Interviewer: The target is enamine/imine deaminase from the Terrabacteria group: MTIIKTLKAPKAIGPYSQGILVKDTLYVSGQLPVELETGVKIDDVYAATLKSLAYILEIVKAAGMVKENICKCTVYLKDLGDFATMNKAYSHFFGDHKPARAAFEVSKLPKDVVVEIDCIAVK

The starting nanobody, numbered sequentially along its chain, is: QLQLVESGGGLVQAGGSLRLSCTASGSTFLMGWFRQGPGKEREFVAVIRVSDGSTYYVDSVKGRFTISRDNAKNTLYLQMNSLKSEDTAVYYCAAIASSSDSVFSYWGKGTRVTVSS

Backbone model:
Amino acid sequence: MTIIKTLKAPKAIGPYSQGILVKDTLYVSGQLPVELETGVKIDDVYAATLKSLAYILEIVKAAGMVKENICKCTVYLKDLGDFATMNKAYSHFFGDHKPARAAFEVSKLPKDVVVEIDCIAVK
Amino acid sequence: QLQLVESGGGLVQAGGSLRLSCTASGSTFLMGWFRQGPGKEREFVAVIRVSDGSTYYVDSVKGRFTISRDNAKNTLYLQMNSLKSEDTAVYYCAAIASSSDSVFSYWGKGTRVTVSS
Repeated sequence: MTIIKTLKAPKAIGPYSQGILVKDTLYVSGQLPVELETGVKIDDVYAATLKSLAYILEIVKAAGMVKENICKCTVYLKDLGDFATMNKAYSHFFGDHKPARAAFEVSKLPKDVVVEIDCIAVK
Repeated sequence: QLQLVESGGGLVQAGGSLRLSCTASGSTFLMGWFRQGPGKEREFVAVIRVSDGSTYYVDSVKGRFTISRDNAKNTLYLQMNSLKSEDTAVYYCAAIASSSDSVFSYWGKGTRVTVSS
């Protein structure tokens, strides 16, 4: 299995990798919508969703894959009332590509962010 | 090489209207407007997906601002109505050039909007 890293997404600062590649399957850790330079969280749900998905794509590209290789996303929301706004950003990001998805509200997210997203990608 | 050029900023009284324009030199996937008020961080305002015209607005401008695009002129617009003093900012046009990109990487130089009482 291969550890996937990129400087274009937040560094792994704990006991995890940004991504782990096993044969043709990439597992991408949950991505928080924080600015790379400052670590400041993005509070607008639309912008935050795009940022988390952008980091996912950078890790996917670091593994030699493309957006269309993303086959499953899990979306963790601070407030399920934000679902429609998250879904708009998600739709704008993916275009015609439609990964399998779960989305649900959680009691708390790291750094009190509004959204976190992880994914699985397959060649 | 995508270049974005804004115009249409100016001084306007509260309650007034302005229309901003942004001409793009090439293909775009998502286009949007951001703004930076005095002493504030740059903030998101509105976005349009080029392929189907799907839009999103931040709550503070919903019902007052309309984002639109003229495909023939490759021009993005922001119609700003019922302007308030808190709308005073430099407004930036921004774009994601293709579906393979992940961030707004292309920015105009900005156009200044000042709303006076």

Designer: Every structure and outcome here comes from computation, not from laboratory measurement.

Interviewer: Is the nanobody's Asp101Phe variant predicted to bind the target worse?

Designer: Yes, worse. Asp101, in the binder's CDR3 loop, only grazes target Leu57 and Lys67, and with phenylalanine the binder has no reliable placement. A large nonpolar ring may be a poor substitute for a small acid near a lysine.

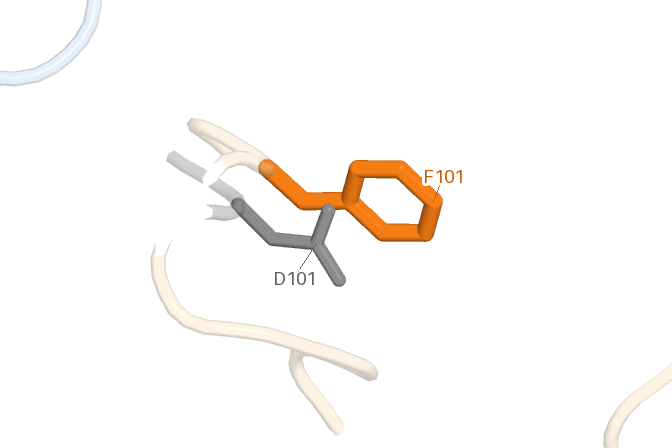
Asp101Phe, with the old side chain gray and the new one orange; target residues, blue in close-ups, are too distant to appear here. Throughout, dashed lines are the polar contacts of just the one model drawn; the description keeps to bonds found in a majority of the models.

Interviewer: Would Phe29Tyr, in CDR1, tighten or loosen the predicted grip?

Designer: Tighten it. Phenylalanine merely brushes target His92 and Phe93, whereas tyrosine hydrogen-bonds to the His92 backbone, probably through its added hydroxyl. Elsewhere, binder Thr55 gains a backbone bond to target Lys88 and binder Tyr56 settles against target Asp44, though binder Ser102 loses its bond to target Glu58. This becomes the running best.

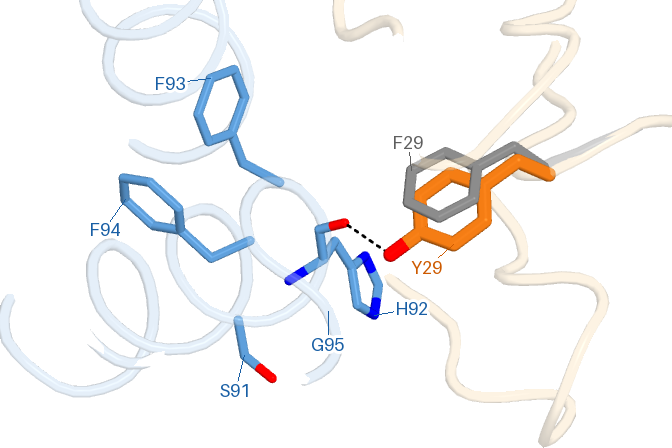
Phe29Tyr beside target residues Ser91 through Gly95.

Interviewer: Does Val47Lys outperform the running best in predicted binding?

Designer: No, it underperforms badly. Val47, on the strand entering CDR2, rests against target Tyr46, and lysine leaves no dependable model of the complex. A long, charged chain probably fits poorly in that nonpolar contact.

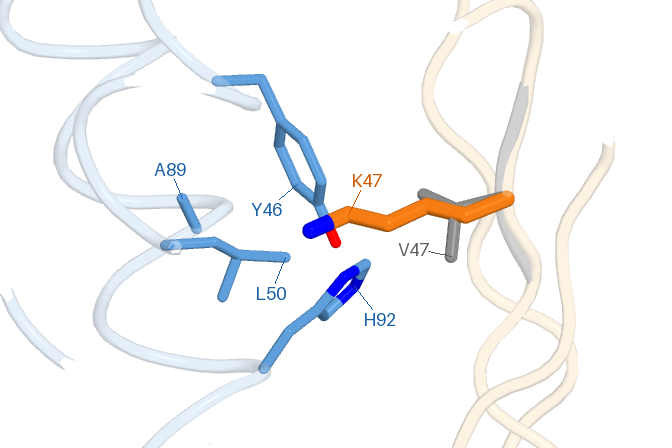
Val47Lys laid onto the earlier design's pose, with target Tyr46, Leu50, Ala89 and His92.

Interviewer: In the model, does Ser54Thr tighten or loosen the complex?

Designer: It loosens it. Ser54, in CDR2, both hydrogen-bonds to target His92 and nestles against it. Threonine keeps the bond but loses the close fit, perhaps because of its extra methyl group. Binder Ser102 regains its bond to target Glu58, without making up the difference.

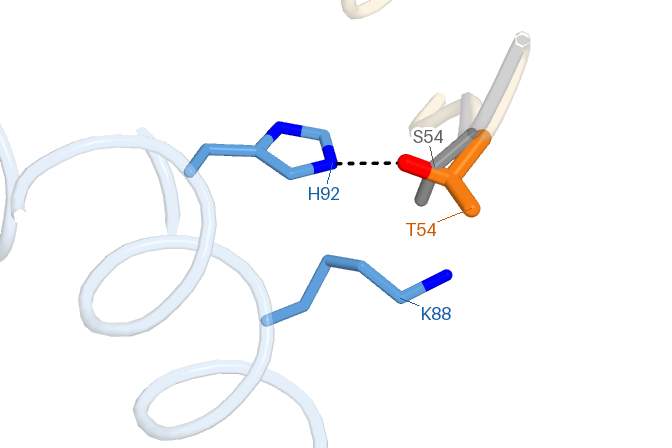
Ser54Thr with target Lys88 and His92.

Interviewer: Is Ser102Ala expected to bind worse?

Designer: No, about equally, so serine stays. Alanine keeps this CDR3 position against target Leu57 and Phe93 and adds Ala54. Binder Ser100 gains a backbone bond to target Lys61 while binder Thr55 loses its bond to target Lys88, so the effects may cancel.

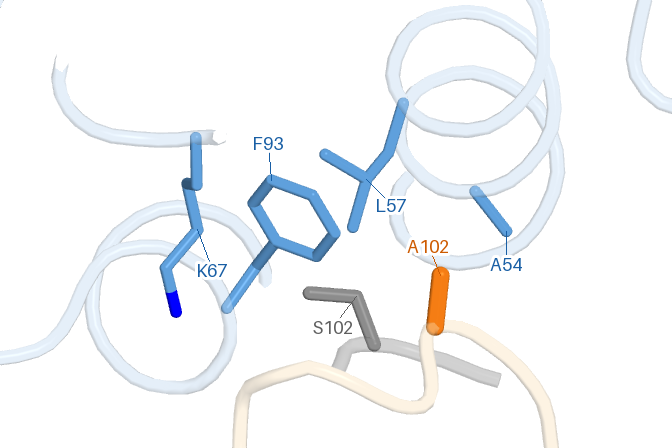
Ser102Ala among target Ala54, Leu57, Lys67 and Phe93.

Interviewer: Would Leu30Tyr strengthen or weaken the modelled hold on the target?

Designer: Weaken it greatly. Leu30, in CDR1, lies against target His92, and with tyrosine no convincing binding arrangement emerges. The space beside that histidine may be too small for a rigid aromatic ring.

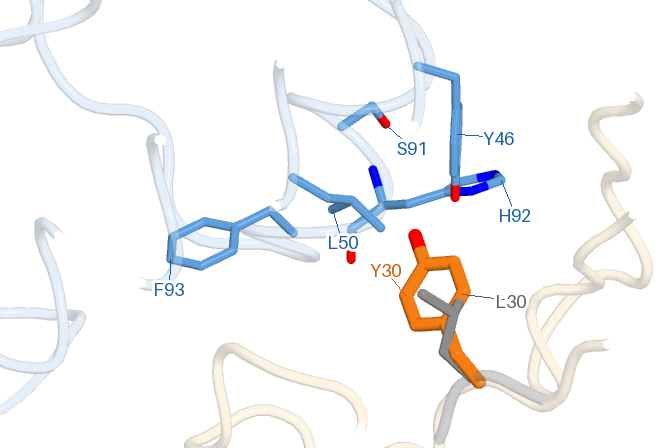
Leu30Tyr laid onto the earlier design's pose, with target Tyr46, Leu50 and Ser91 through Phe93.

Interviewer: Is Arg49Asn predicted to outperform the running best?

Designer: No, they perform alike, and arginine stays. In CDR2, Arg49 hydrogen-bonds to the backbone of target Ser91 and leans on His92. Asparagine keeps only the histidine contact, and binder Ser54 loses its packing there. The bond to target Ser91 therefore seems dispensable.

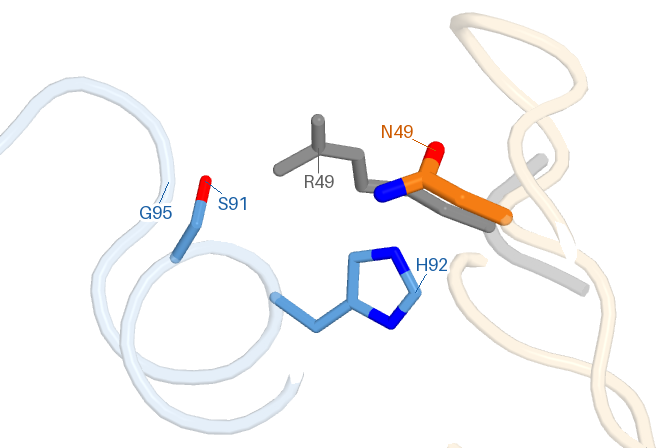
Arg49Asn with target Ser91, His92 and Gly95.

Interviewer: Does Asp101Ser tighten or loosen the computed complex?

Designer: It loosens it. In the running best, Asp101 forms a salt bridge with target Lys61, while neutral serine makes no lasting contact. The binder's Thr55 bond to target Lys88 and its Tyr56 packing against target Asp44 also go. Together with the phenylalanine result, this suggests that the negative charge helps.

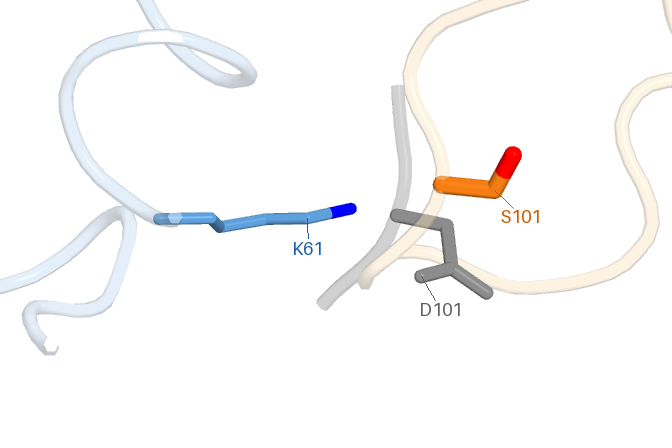
Asp101Ser with target Lys61.

Interviewer: Is Tyr56Asn, on the strand leaving CDR2, going to bind worse in the model?

Designer: Yes, worse. Tyrosine hydrogen-bonds to target Asp44 and spreads across Asp44, Tyr46 and Thr85. Asparagine touches only target Tyr46 and Lys88. It can form hydrogen bonds, but apparently lacks the reach and broad face this patch needs.

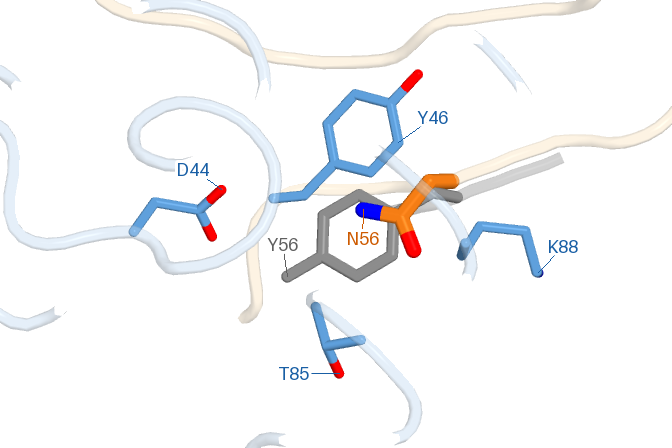
Tyr56Asn with target Asp44, Tyr46, Thr85 and Lys88.

Interviewer: Would Val47Met tighten or loosen the predicted grip?

Designer: Loosen it sharply. Valine's contact with target Tyr46 gives way to an uncertain placement of the binder. Methionine is uncharged yet fares much like lysine, which suggests that length or shape is the shared problem.

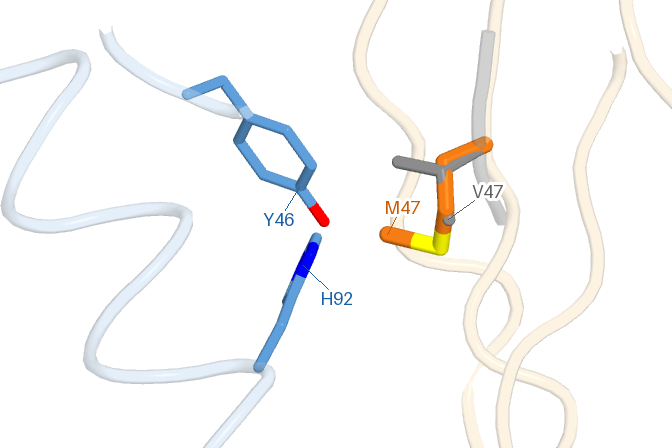
Val47Met with target Tyr46 and His92.

Interviewer: Does Ser99Arg, in CDR3, beat the running best in computed binding?

Designer: No, it underperforms. Arginine keeps serine's backbone bond to target Lys67 and adds a salt bridge to target Glu68 and a bond to the Phe94 backbone. Binder Tyr56 loses its packing against target Asp44, but the contacts do not really explain the decline.

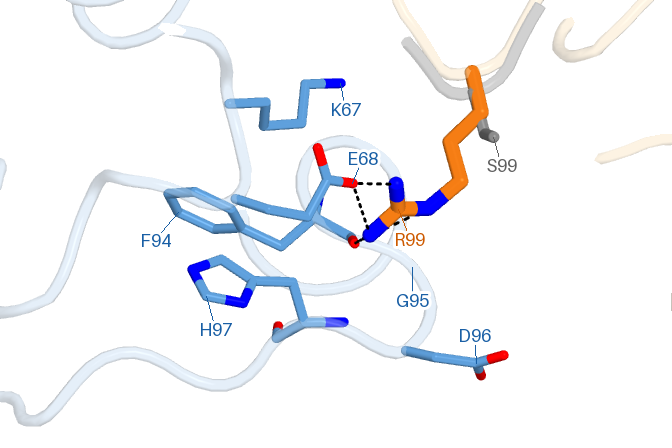
Ser99Arg with target Lys67, Glu68 and Phe94 through His97.

Interviewer: In the model, does Arg49Thr make the complex tighter or looser?

Designer: Looser. Threonine stays against target His92 but drops the Ser91 bond, while binder Glu41 gains contact with target Val40. Asparagine loses the same bond at no clear cost, so threonine's branched shape is a likelier cause.

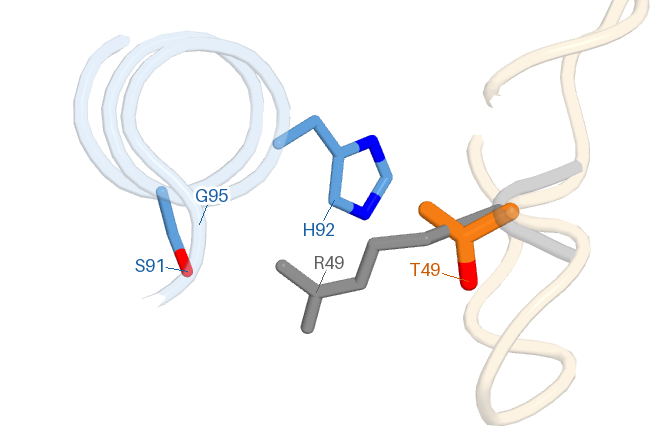
Arg49Thr with target Ser91, His92 and Gly95.

Interviewer: Is Ile96Tyr, near the start of CDR3, predicted to bind worse?

Designer: No, better, and it joins Phe29Tyr in the running best. Isoleucine has no persistent target contact, whereas the longer tyrosine just reaches the target's nonpolar Leu50 and Phe93. Binder Ser102 trades its contact with target Phe93 for a hydrogen bond to Glu58, so some benefit may come from how the loop sits.

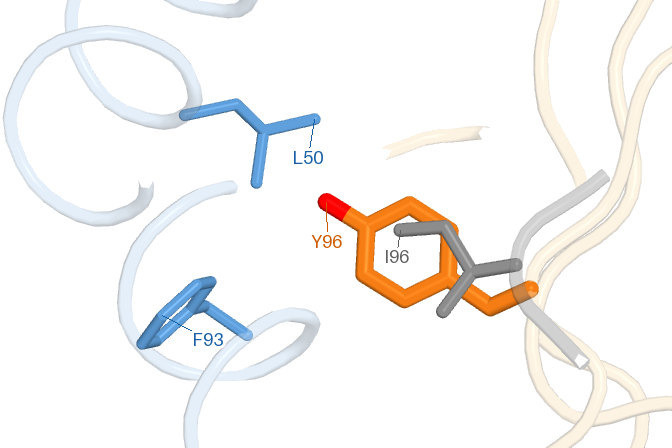
Ile96Tyr with target Leu50 and Phe93.

Interviewer: Would Ser54Gly tighten or loosen the modelled grip?

Designer: Loosen it severely. Serine bonds to and sits against target His92, and with glycine the binder finds no trustworthy position. Losing the hydroxyl and making CDR2 more flexible could both contribute.

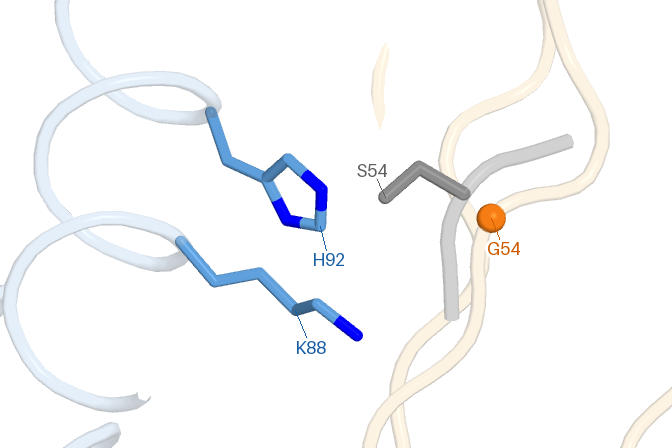
Ser54Gly with target Lys88 and His92.

Interviewer: Is Tyr96Val expected to outperform the running best at binding?

Designer: No, it underperforms. Valine loses tyrosine's light touch on target Leu50 and Phe93. Binder Val103 and Phe104 gain contacts with target Ala54 and Leu50 respectively, but binder Ser102 loses its packing against target Ala54 and its bond to Glu58. The loop seems to settle less favorably around a smaller residue.

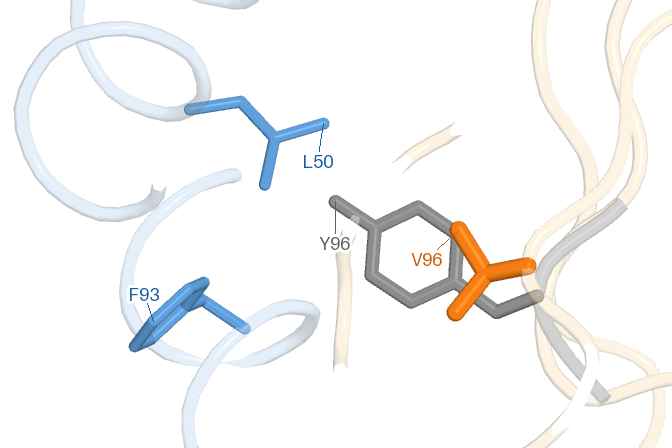
Tyr96Val with target Leu50 and Phe93.

Interviewer: Does Tyr56Leu tighten or loosen the predicted complex?

Designer: It loosens it greatly. Tyrosine covers target Asp44, Tyr46 and Thr85, while the leucine variant cannot be placed with confidence. Leucine's side chain cannot hydrogen-bond to that aspartate. Since polar asparagine also falls short, the ring and hydroxyl probably work together.

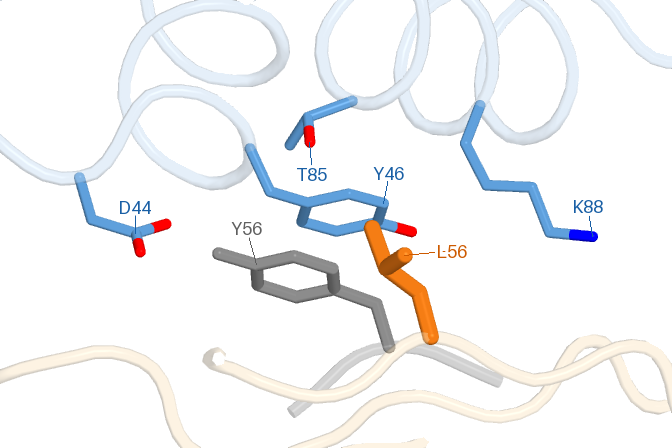
Tyr56Leu with target Asp44, Tyr46, Thr85 and Lys88.

Interviewer: Is Val103Gly, in CDR3, going to bind worse according to the predictions?

Designer: No, far better, and it is carried into the running best. Valine and glycine both only skim target Ala54, so the contacts do not explain the gain. Glycine may relieve crowding or allow a backbone turn that valine resists.

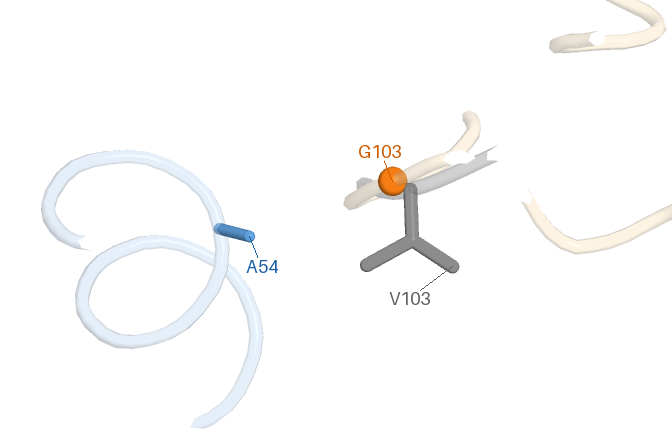
Val103Gly with target Ala54.

Interviewer: Would Tyr29Ile strengthen or weaken the computed grip?

Designer: Weaken it. Tyr29 now hydrogen-bonds to the backbones of target His92 and Gly95, while isoleucine only brushes His92. Binder Tyr96 gains a bond to target Lys67 and packing against Phe93, apparently too little to replace the lost hydroxyl.

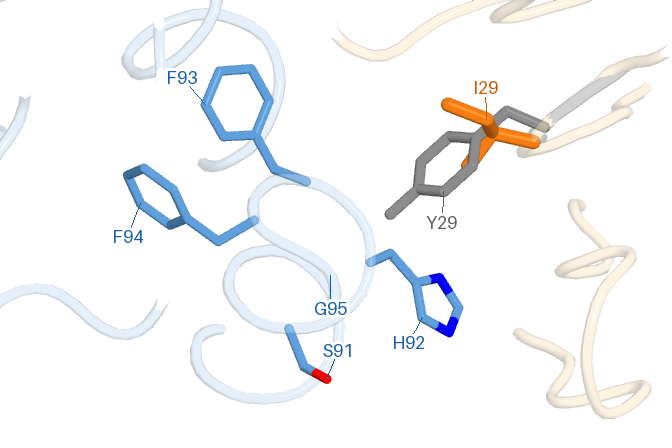
Tyr29Ile beside target residues Ser91 through Gly95.

Interviewer: Does Tyr96Gly outperform the running best in modelled binding?

Designer: No, it underperforms by a wide margin. The glancing contacts with target Leu50 and Phe93 vanish. Binder Tyr56 and Val58 also lose their packing against target Asp44, and binder Ser100 its backbone bond to target Lys61. The ring may therefore support the wider interface despite touching little itself.

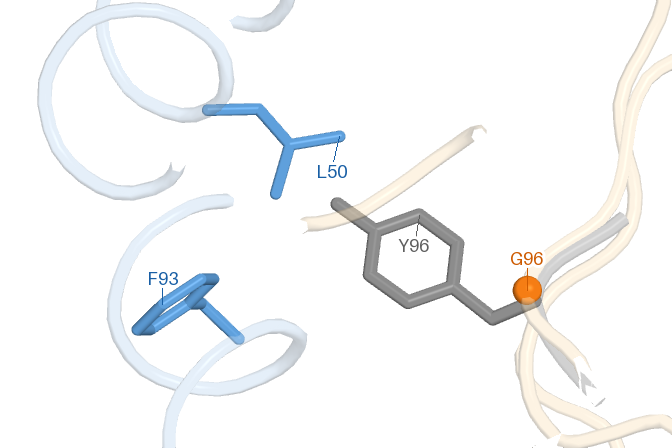
Tyr96Gly with target Leu50 and Phe93.

Interviewer: Which design is best overall?

Designer: Phe29Tyr+Ile96Tyr+Val103Gly, which has a confidently modelled interface and is predicted to bind far better than the start. Its sequence is: QLQLVESGGGLVQAGGSLRLSCTASGSTYLMGWFRQGPGKEREFVAVIRVSDGSTYYVDSVKGRFTISRDNAKNTLYLQMNSLKSEDTAVYYCAAYASSSDSGFSYWGKGTRVTVSS

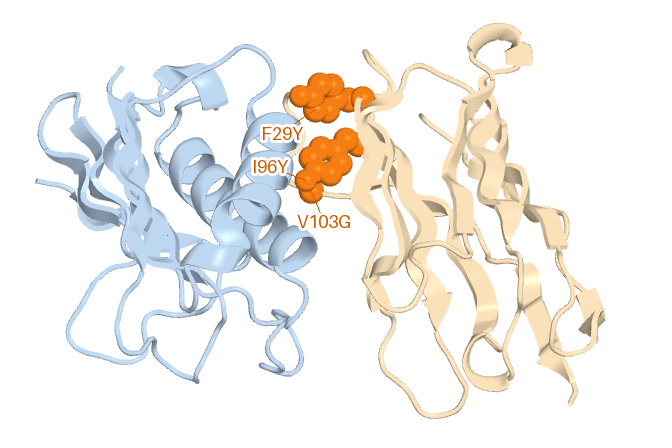
The whole final complex, target pale blue and binder pale orange, with Phe29Tyr+Ile96Tyr+Val103Gly as orange spheres.

Interviewer: What does this target want from a binder?

Designer: The predictions favor a close fit around the target's helical His92. The binder supplies tyrosine at 29 for bonds to the target backbone, leucine at 30 for packing, and serine at 54 for a small hydrogen-bonding group, with arginine or asparagine at 49. At the patch around target Tyr46 and Asp44, they favor a compact valine at binder position 47 and tyrosine at 56, alongside the binder's untested Phe44 and Val58.

In CDR3, they favor tyrosine at 96, aspartate at 101 and glycine at 103, while the loop's serines bond to target Glu58, Lys61 and Lys67. They disfavor long chains at binder position 47, tyrosine at 30, threonine at 49 or 54, arginine at 99, glycine at 54, and smaller replacements for the tyrosines at 29, 56 and 96. Extra contacts alone do not ensure better predicted binding, and residues that hardly meet the target can matter greatly.